The target is a GNAT-family acetyltransferase from Picrophilus oshimae, possibly a single domain of the full protein. The binder is an 84-residue minibinder.

Target sequence: MQMDKKFRLRGGYRYIKKTDQRRIISGNQVMDSISLEDLYNLSLKDNNIIIIVKEEKKKPVAFMEIIKNSPFHVELISVDQRFQKRGLGTSMLHLAEKIALKYGFTEIRLDSVEDKVEFYRDLGYTEYGEMFYDYEWGNLQPMKKKIKNYKY

Starting binder sequence: MREPEEGERLIRYIYFPDKGLDVYVYAAEREDSDGEPYIRYQIAFDYERDGEEKKRSRTLYADPDDPTALDRVLFLIEEVAEIL

Backbone model:
């Protein structure tokens, strides 16, 4: 009955697809908590889980996992090591903020590893809770950003 | 399994014998920077694959009086367990 609306993506962004199962994004040692095959299958089972892939020259070079189940939460951003330092993390966060707005959220949240807190702070995120130990990722800092309607 | 942090409780343990999977659910009541209360659920997955022990986690946030929160936690556990 209820089908979750998916918004059009541009700029080399697309939703994950089955053929990504054969693809490897060679990021830092931190990226592989769940394989792209597992992420694809998870997104089929739960409409609140959104996996977005960034392509460069038809190759997946980054992905982002979102859970949009109040709050709108970015779970993971991973960028292939060879494509880092090109602003892809920033671009993916901006895309997540636009998606959050289109779903009617006024706020976006994430949990940052310690050495990325300043990166998110520079993008307008603020700490909102105490740092905590995550079973898989170690110490994480809860961060949030209030988001505004895109204006014309 | 890890020990709960201060203010955190282990509220659920689930074992999946067909996968050798242990799942622990920790709940922590917290207050955000605006003074609004929230609950952080951390779901820890312990399993073995190809002779290696694996540790995975998922985090889920909720308002303290959200009646759907635990259902969403259990749903996520089932979905992750199916793909492991």

The site on the target spans an aromatic-rich stretch from Y128 to E136, strand residues including E65 and D111, and a helical face bearing D38, L42 and K45. All structures and binding outcomes below come from computational prediction rather than measurement. Every edit is in the binder, and each variant is compared with the parent, the best design up to that point.

The D32L/R58V variant is predicted to bind far worse and is dropped. In the parent, binder D32 forms a salt bridge with target R109 and rests against target Y128, while binder R58 pairs with target E65. The variant yields no reliable binding pose. Replacing charged strand residues with hydrocarbon plausibly leaves their partners uncompensated, but the two effects cannot be separated.

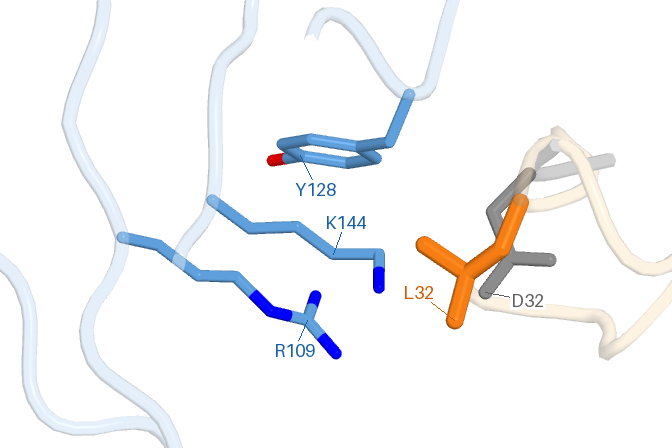
D32L near target R109, Y128 and K144, with the old side chain in gray, the new one in orange and target residues in blue. In every panel, a dashed line is a polar contact in that particular model; the text goes by what most predictions agree on, which may be fewer bonds.

With E79L, predicted affinity stays about where it was, and the parent is retained. This position on the binder's helix lies against target K45 as either glutamate or leucine. The long hydrocarbon stem of lysine can accommodate both, which may explain the tolerance here.

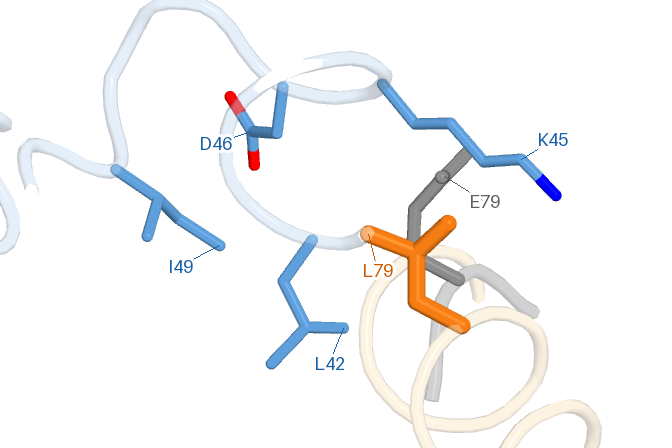
E79L with target L42, K45, D46 and I49.

The R56I variant is judged a weaker binder in the prediction and is not kept. On binder strand 4, arginine hydrogen bonds to the backbone of target D32 and S33. Isoleucine touches target S33, I34 and E136 but has no side-chain donor, so the lost hydrogen bonds are a likely cost. Binder D32 also switches its salt bridge from target R109 to K144.

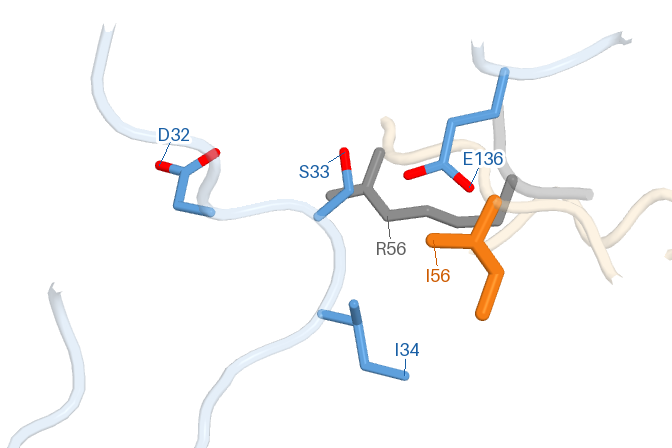
R56I with target D32, S33, I34 and E136.

After E5N/A44N, the modelled interface is plausibly more stable, and this variant becomes the parent. In the binder's N-terminal loop, N5 preserves the glutamate's contact and backbone hydrogen bond with target Y133 and adds contact with F132. On strand 3, N44 lies against target Y135, as alanine did. Closer coverage of these aromatics may help, although neither edit is tested alone.

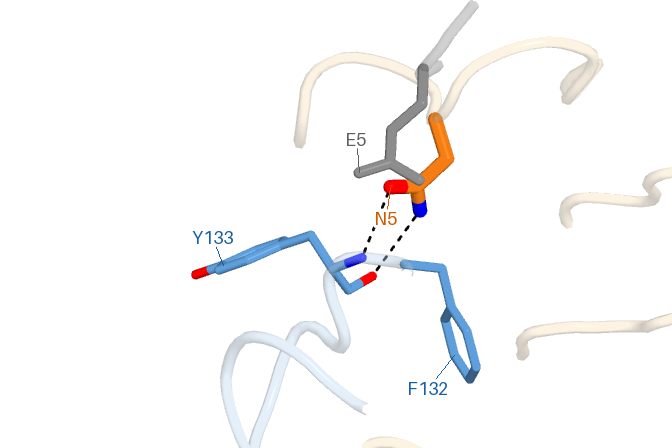
E5N with target F132 and Y133.

The binder bearing S57R is predicted to underperform the parent by a wide margin and is discarded. The serine, on strand 4, hydrogen bonds to target D134 and, through the backbone, to E136. Arginine forms salt bridges with target E75 and D134 and reaches W137, but loses those hydrogen bonds. Despite the complementary charge, its bulk probably disturbs a close fit.

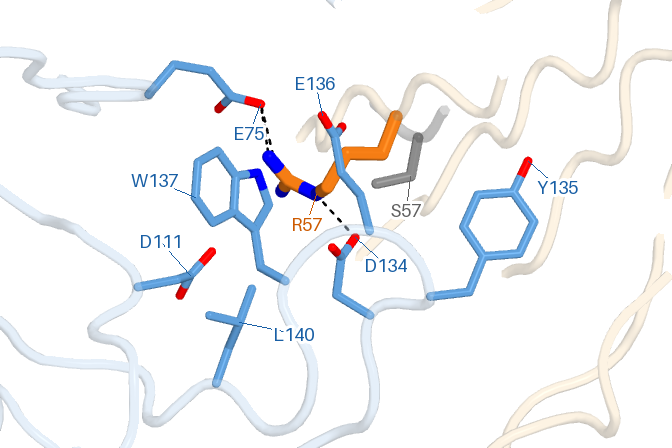
S57R with target E75, D134, E136 and W137.

The S57Y variant is expected to lose much of its affinity and is also set aside. No dependable pose emerges, so new contacts cannot be assigned. Tyrosine retains a hydroxyl but carries it on a large ring. Together with the arginine result, this suggests that the space beside target D134 and E136 suits a small side chain.

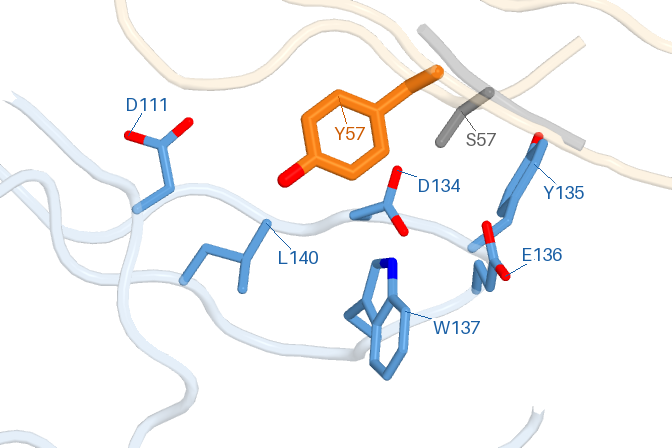
S57Y with target D134, Y135, E136 and W137.

For R40M/Y61H, the computed interface binds worse, leaving the parent unchanged. On strand 3, methionine maintains the arginine's contact with target F132. On strand 4, Y61 had rested against target P71, H73 and D111 and hydrogen bonded to D111, whereas histidine bonds to target Y128 instead. Leaving D111 is a plausible cost, though R40M may contribute, and binder Q42 also loses its hydrogen bond to target D134.

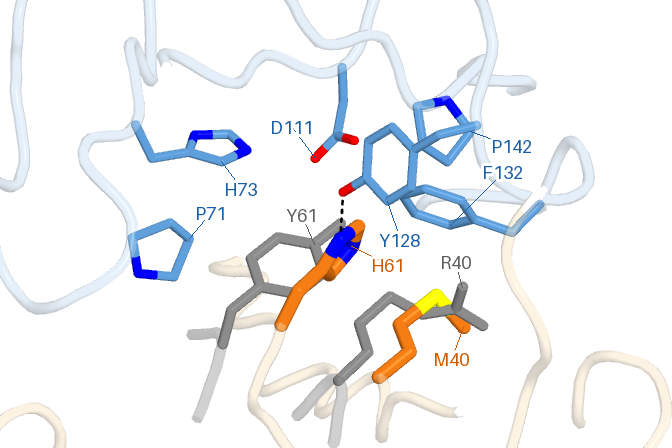
Y61H and R40M with target P71, H73, D111, Y128 and F132.

With Y61V, predicted affinity falls, and the edit is not adopted. Valine retains contact with target P71 but reaches neither H73 nor D111. As with histidine, the result suggests that this position needs enough length to deliver a hydrogen-bond donor to the D111 carboxylate.

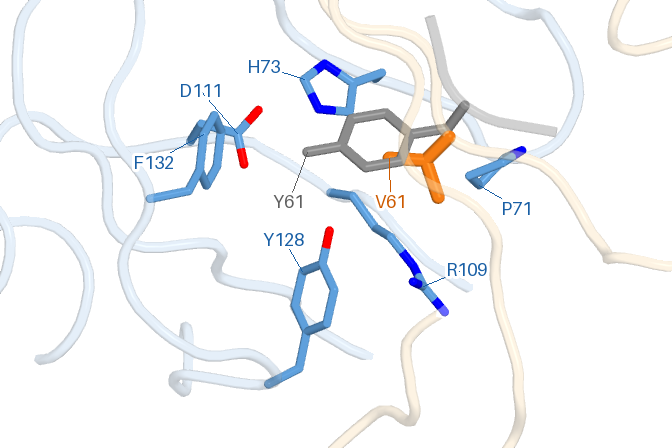
Y61V with target P71, H73 and D111.

Against the parent, the modelled binding of N5D/Y47R is judged worse, and the pair is dropped. Aspartate lacks the amide donor of N5, loses the hydrogen bond to the target Y133 backbone and only grazes F132. Nearby, binder R2 leaves target Y133 and Y135. On strand 3, Y47 had hydrogen bonded to target S33, while arginine finds no lasting partner. Either edit could be responsible.

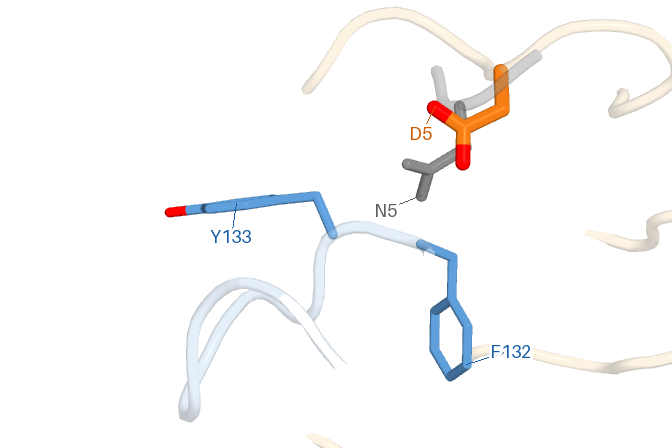
N5D with target F132 and Y133.

The predicted interface after R40A/I83M is plausibly less stable, so the parent stands. Alanine gives up the contact that R40 makes with target F132. At the end of the binder's helix, methionine keeps the isoleucine's contact with target D38 and adds L42. Uncovering F132 is the more apparent cost, but it is not isolated.

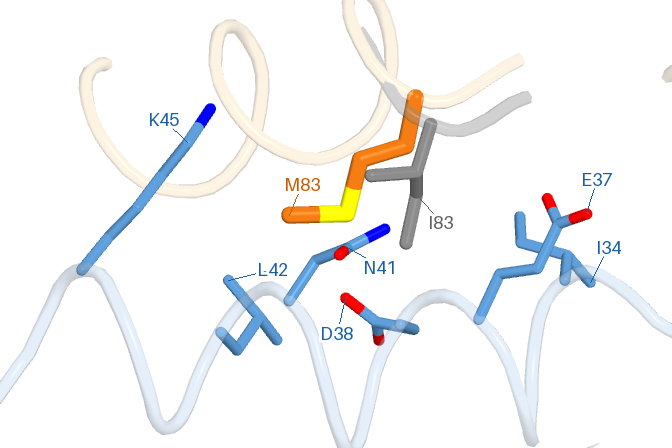
I83M with target D38, N41, L42 and K45.

The binder bearing R2Y/T59I outperforms the parent in the prediction and replaces it. In the N-terminal loop, tyrosine lies against target Y133 and Y135, as arginine did, now offering an aromatic surface. On strand 4, threonine had only brushed target E75, D111 and D134, whereas isoleucine settles against F132. Both edits plausibly suit the target's rings, and this comparison cannot apportion the gain.

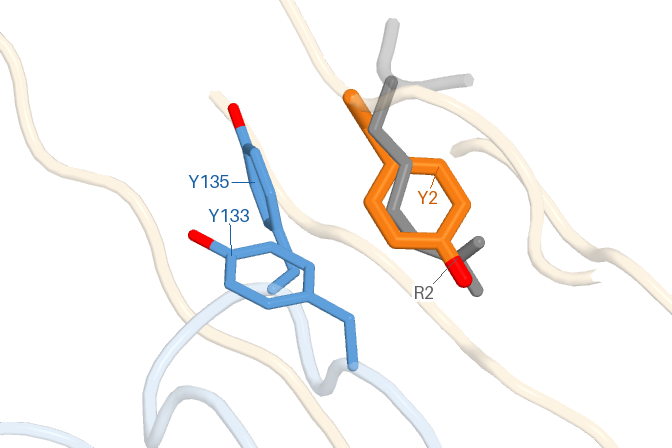
R2Y with target Y133 and Y135.

The N44D/R58E variant is expected to lose affinity sharply and is rejected. The parent's N44 contacts target Y135 and its R58 pairs with target E65, but the variant has no trustworthy pose. Both edits add negative charge facing an acidic site, and glutamate at 58 would likely repel E65. Loss of that arginine is shared with D32L/R58V, though each case involves another edit.

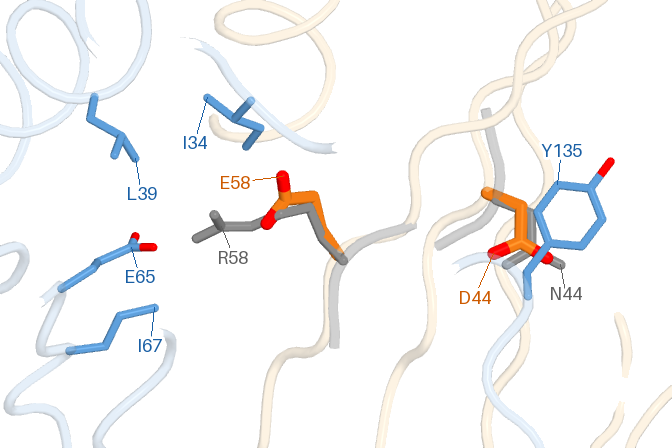
R58E and N44D, laid onto the parent's pose, with target E65, I67 and Y135.

The N44H/L76R variant is computed to bind less well and is not carried forward. Histidine stays against target Y135. On the helix, L76 had only skimmed target L42, while arginine gains a salt bridge with target E65. These local contacts do not explain the decline. Elsewhere, hydrogen bonds from binder Q42 to target D134 and from binder S57 to the target E136 backbone are lost, which may matter more.

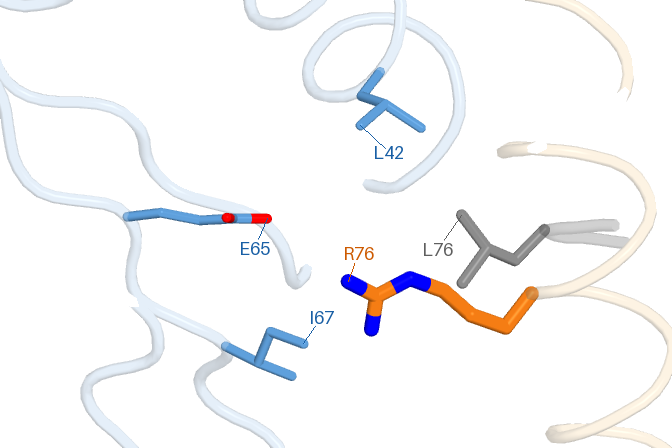
L76R with target L42, E65 and I67.

With E79L, now made in a parent carrying R2Y/E5N/A44N/T59I, predicted affinity rises, and the edit is kept. Both glutamate and leucine contact target L42 and K45 here. In the earlier, neutral comparison, position 79 engaged only K45. Leucine may therefore pay off once the helix presents it to the hydrophobic L42 as well.

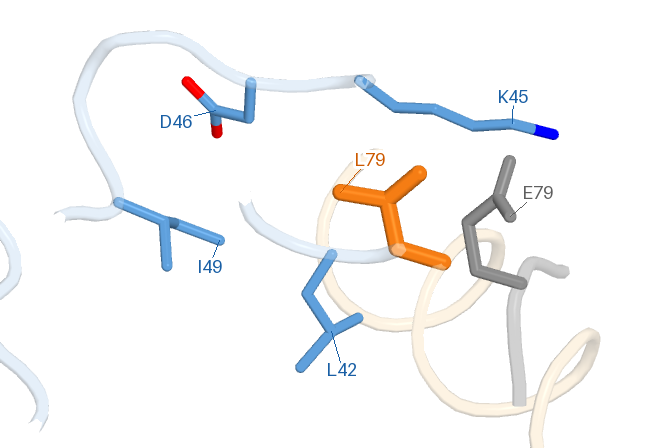
E79L with target L42, K45, D46 and I49.

The predicted binding of S33T/I83V is judged roughly equivalent, and the parent remains. Binder loop residue 33 keeps its contact and backbone-to-backbone hydrogen bond with target Y128, a bond that threonine can make as readily as serine. Valine at 83 retains target D38 but loses I34 and L42. Both changes appear tolerated, unless their effects offset each other.

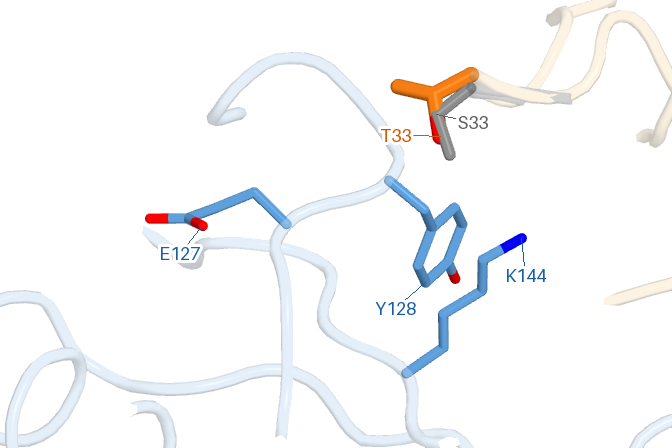
S33T with target E127, Y128 and K144.

After K54N/Y61R, the modelled interface is plausibly more stable, making this the new parent. On strand 4, K54 had only slight contact with target D32, and asparagine has no steady partner. R61 trades the tyrosine's contacts with target P71 and H73 for a salt bridge to D111 and a hydrogen bond to Y128. This fits the preference for a long donor at 61, although K54N is not excluded as a contributor. Binder R49 also gains a salt bridge with target D38, while binder D32 loses its bridge with target R109.

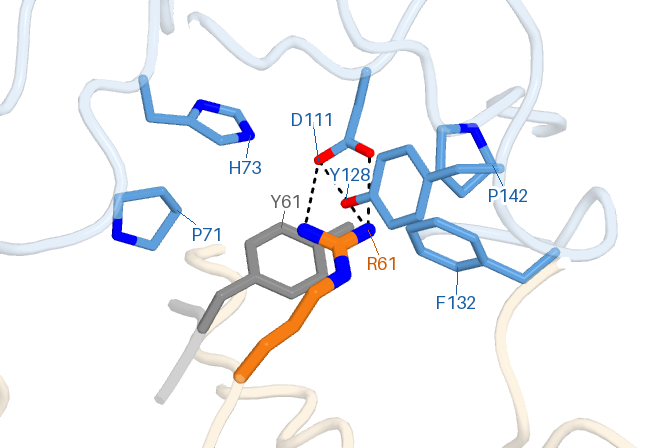
Y61R with target P71, H73, D111 and Y128.

The binder bearing Y47R alone is predicted to underperform the parent and is dropped. Tyrosine only grazes target D38, and arginine makes no persistent contact, so the cost seems indirect. Binder R49 loses its bridge to target D38, and binder R56 loses contact with target E136 and its bond to the target S33 backbone. Y47 may help position these arginines, which could also bear on the N5D/Y47R result.

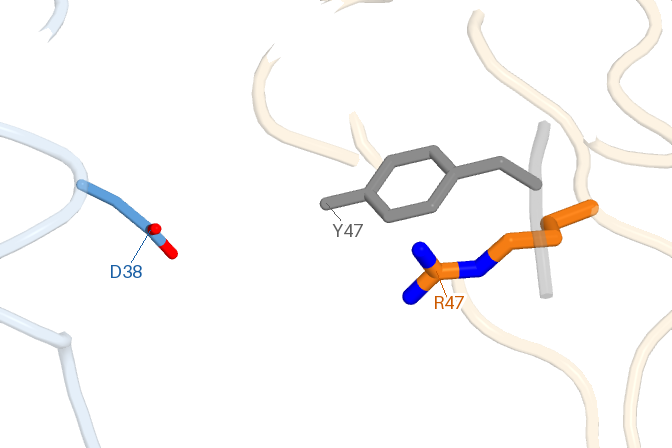
Y47R with target D38.

The Y38A/R56N variant is expected to lose a great deal of affinity and is discarded. On strand 3, alanine removes a marginal contact with target G129. N56 hydrogen bonds to target E136 but gives up the arginine's salt bridge there and its bonds to target S33. The binder loop also rearranges, with its S33 losing the backbone bond to target Y128 and its D34 the bridge to target K144. As with R56I, arginine's reach and donors appear hard to replace, though Y38A may share the cost.

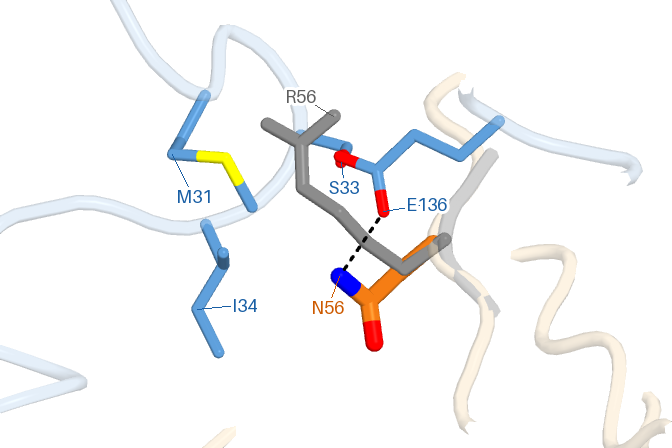
R56N with target S33, I34 and E136.

For I59T, the computed interface binds worse, and isoleucine is retained. This reversion exchanges a nonpolar contact with target F132 for glancing contacts with target D111, F132 and D134. It isolates a contribution from I59, probably through covering the F132 ring, and leaves the contribution of R2Y unresolved.

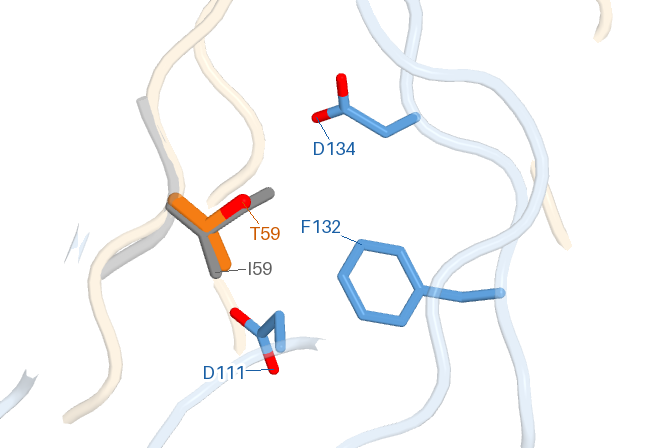
I59T with target D111, F132 and D134.

The best design overall carries R2Y/E5N/A44N/K54N/T59I/Y61R/E79L. It is predicted to bind far better than the starting design, with a confidently modelled interface.

Final binder sequence: MYEPNEGERLIRYIYFPDKGLDVYVYAAEREDSDGEPYIRYQINFDYERDGEENKRSRILRADPDDPTALDRVLFLIELVAEIL

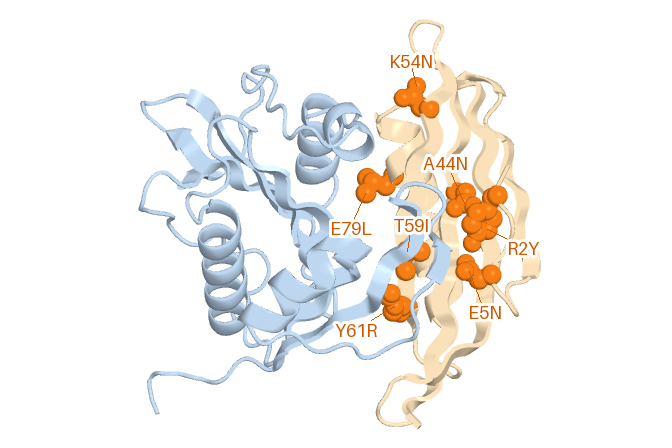
The whole final complex, with the target in pale blue, the binder in pale orange and side chains that differ from the start as orange spheres.

The predictions favor a binder that covers the target's aromatic stretch and meets its acidic residues with well-placed donors. Strand 4 carries much of this interface. It favors arginine at 56 for target S33 and E136, a small serine at 57 for D134 and E136, and hydrophobic isoleucine at 59 for F132. Arginine also appears suited to 58, facing target E65 and E75, and to 61, facing D111, though the evidence for both comes from paired edits.

Around this strand, the favored design places binder Y2, N5, R40 and N44 against target F132, Y133 and Y135, and holds target Y128 through a backbone bond from binder residue 33. Leucine at 79 suits target L42 and K45 when it reaches both, and tyrosine at 47 appears to provide indirect support. The predictions argue against bulk at 57, shorter side chains at 56 and 61 and, less conclusively, acidic residues at 5, 44 and 58. They also disfavor new salt bridges that come at the expense of existing hydrogen bonds to target D134 and E136.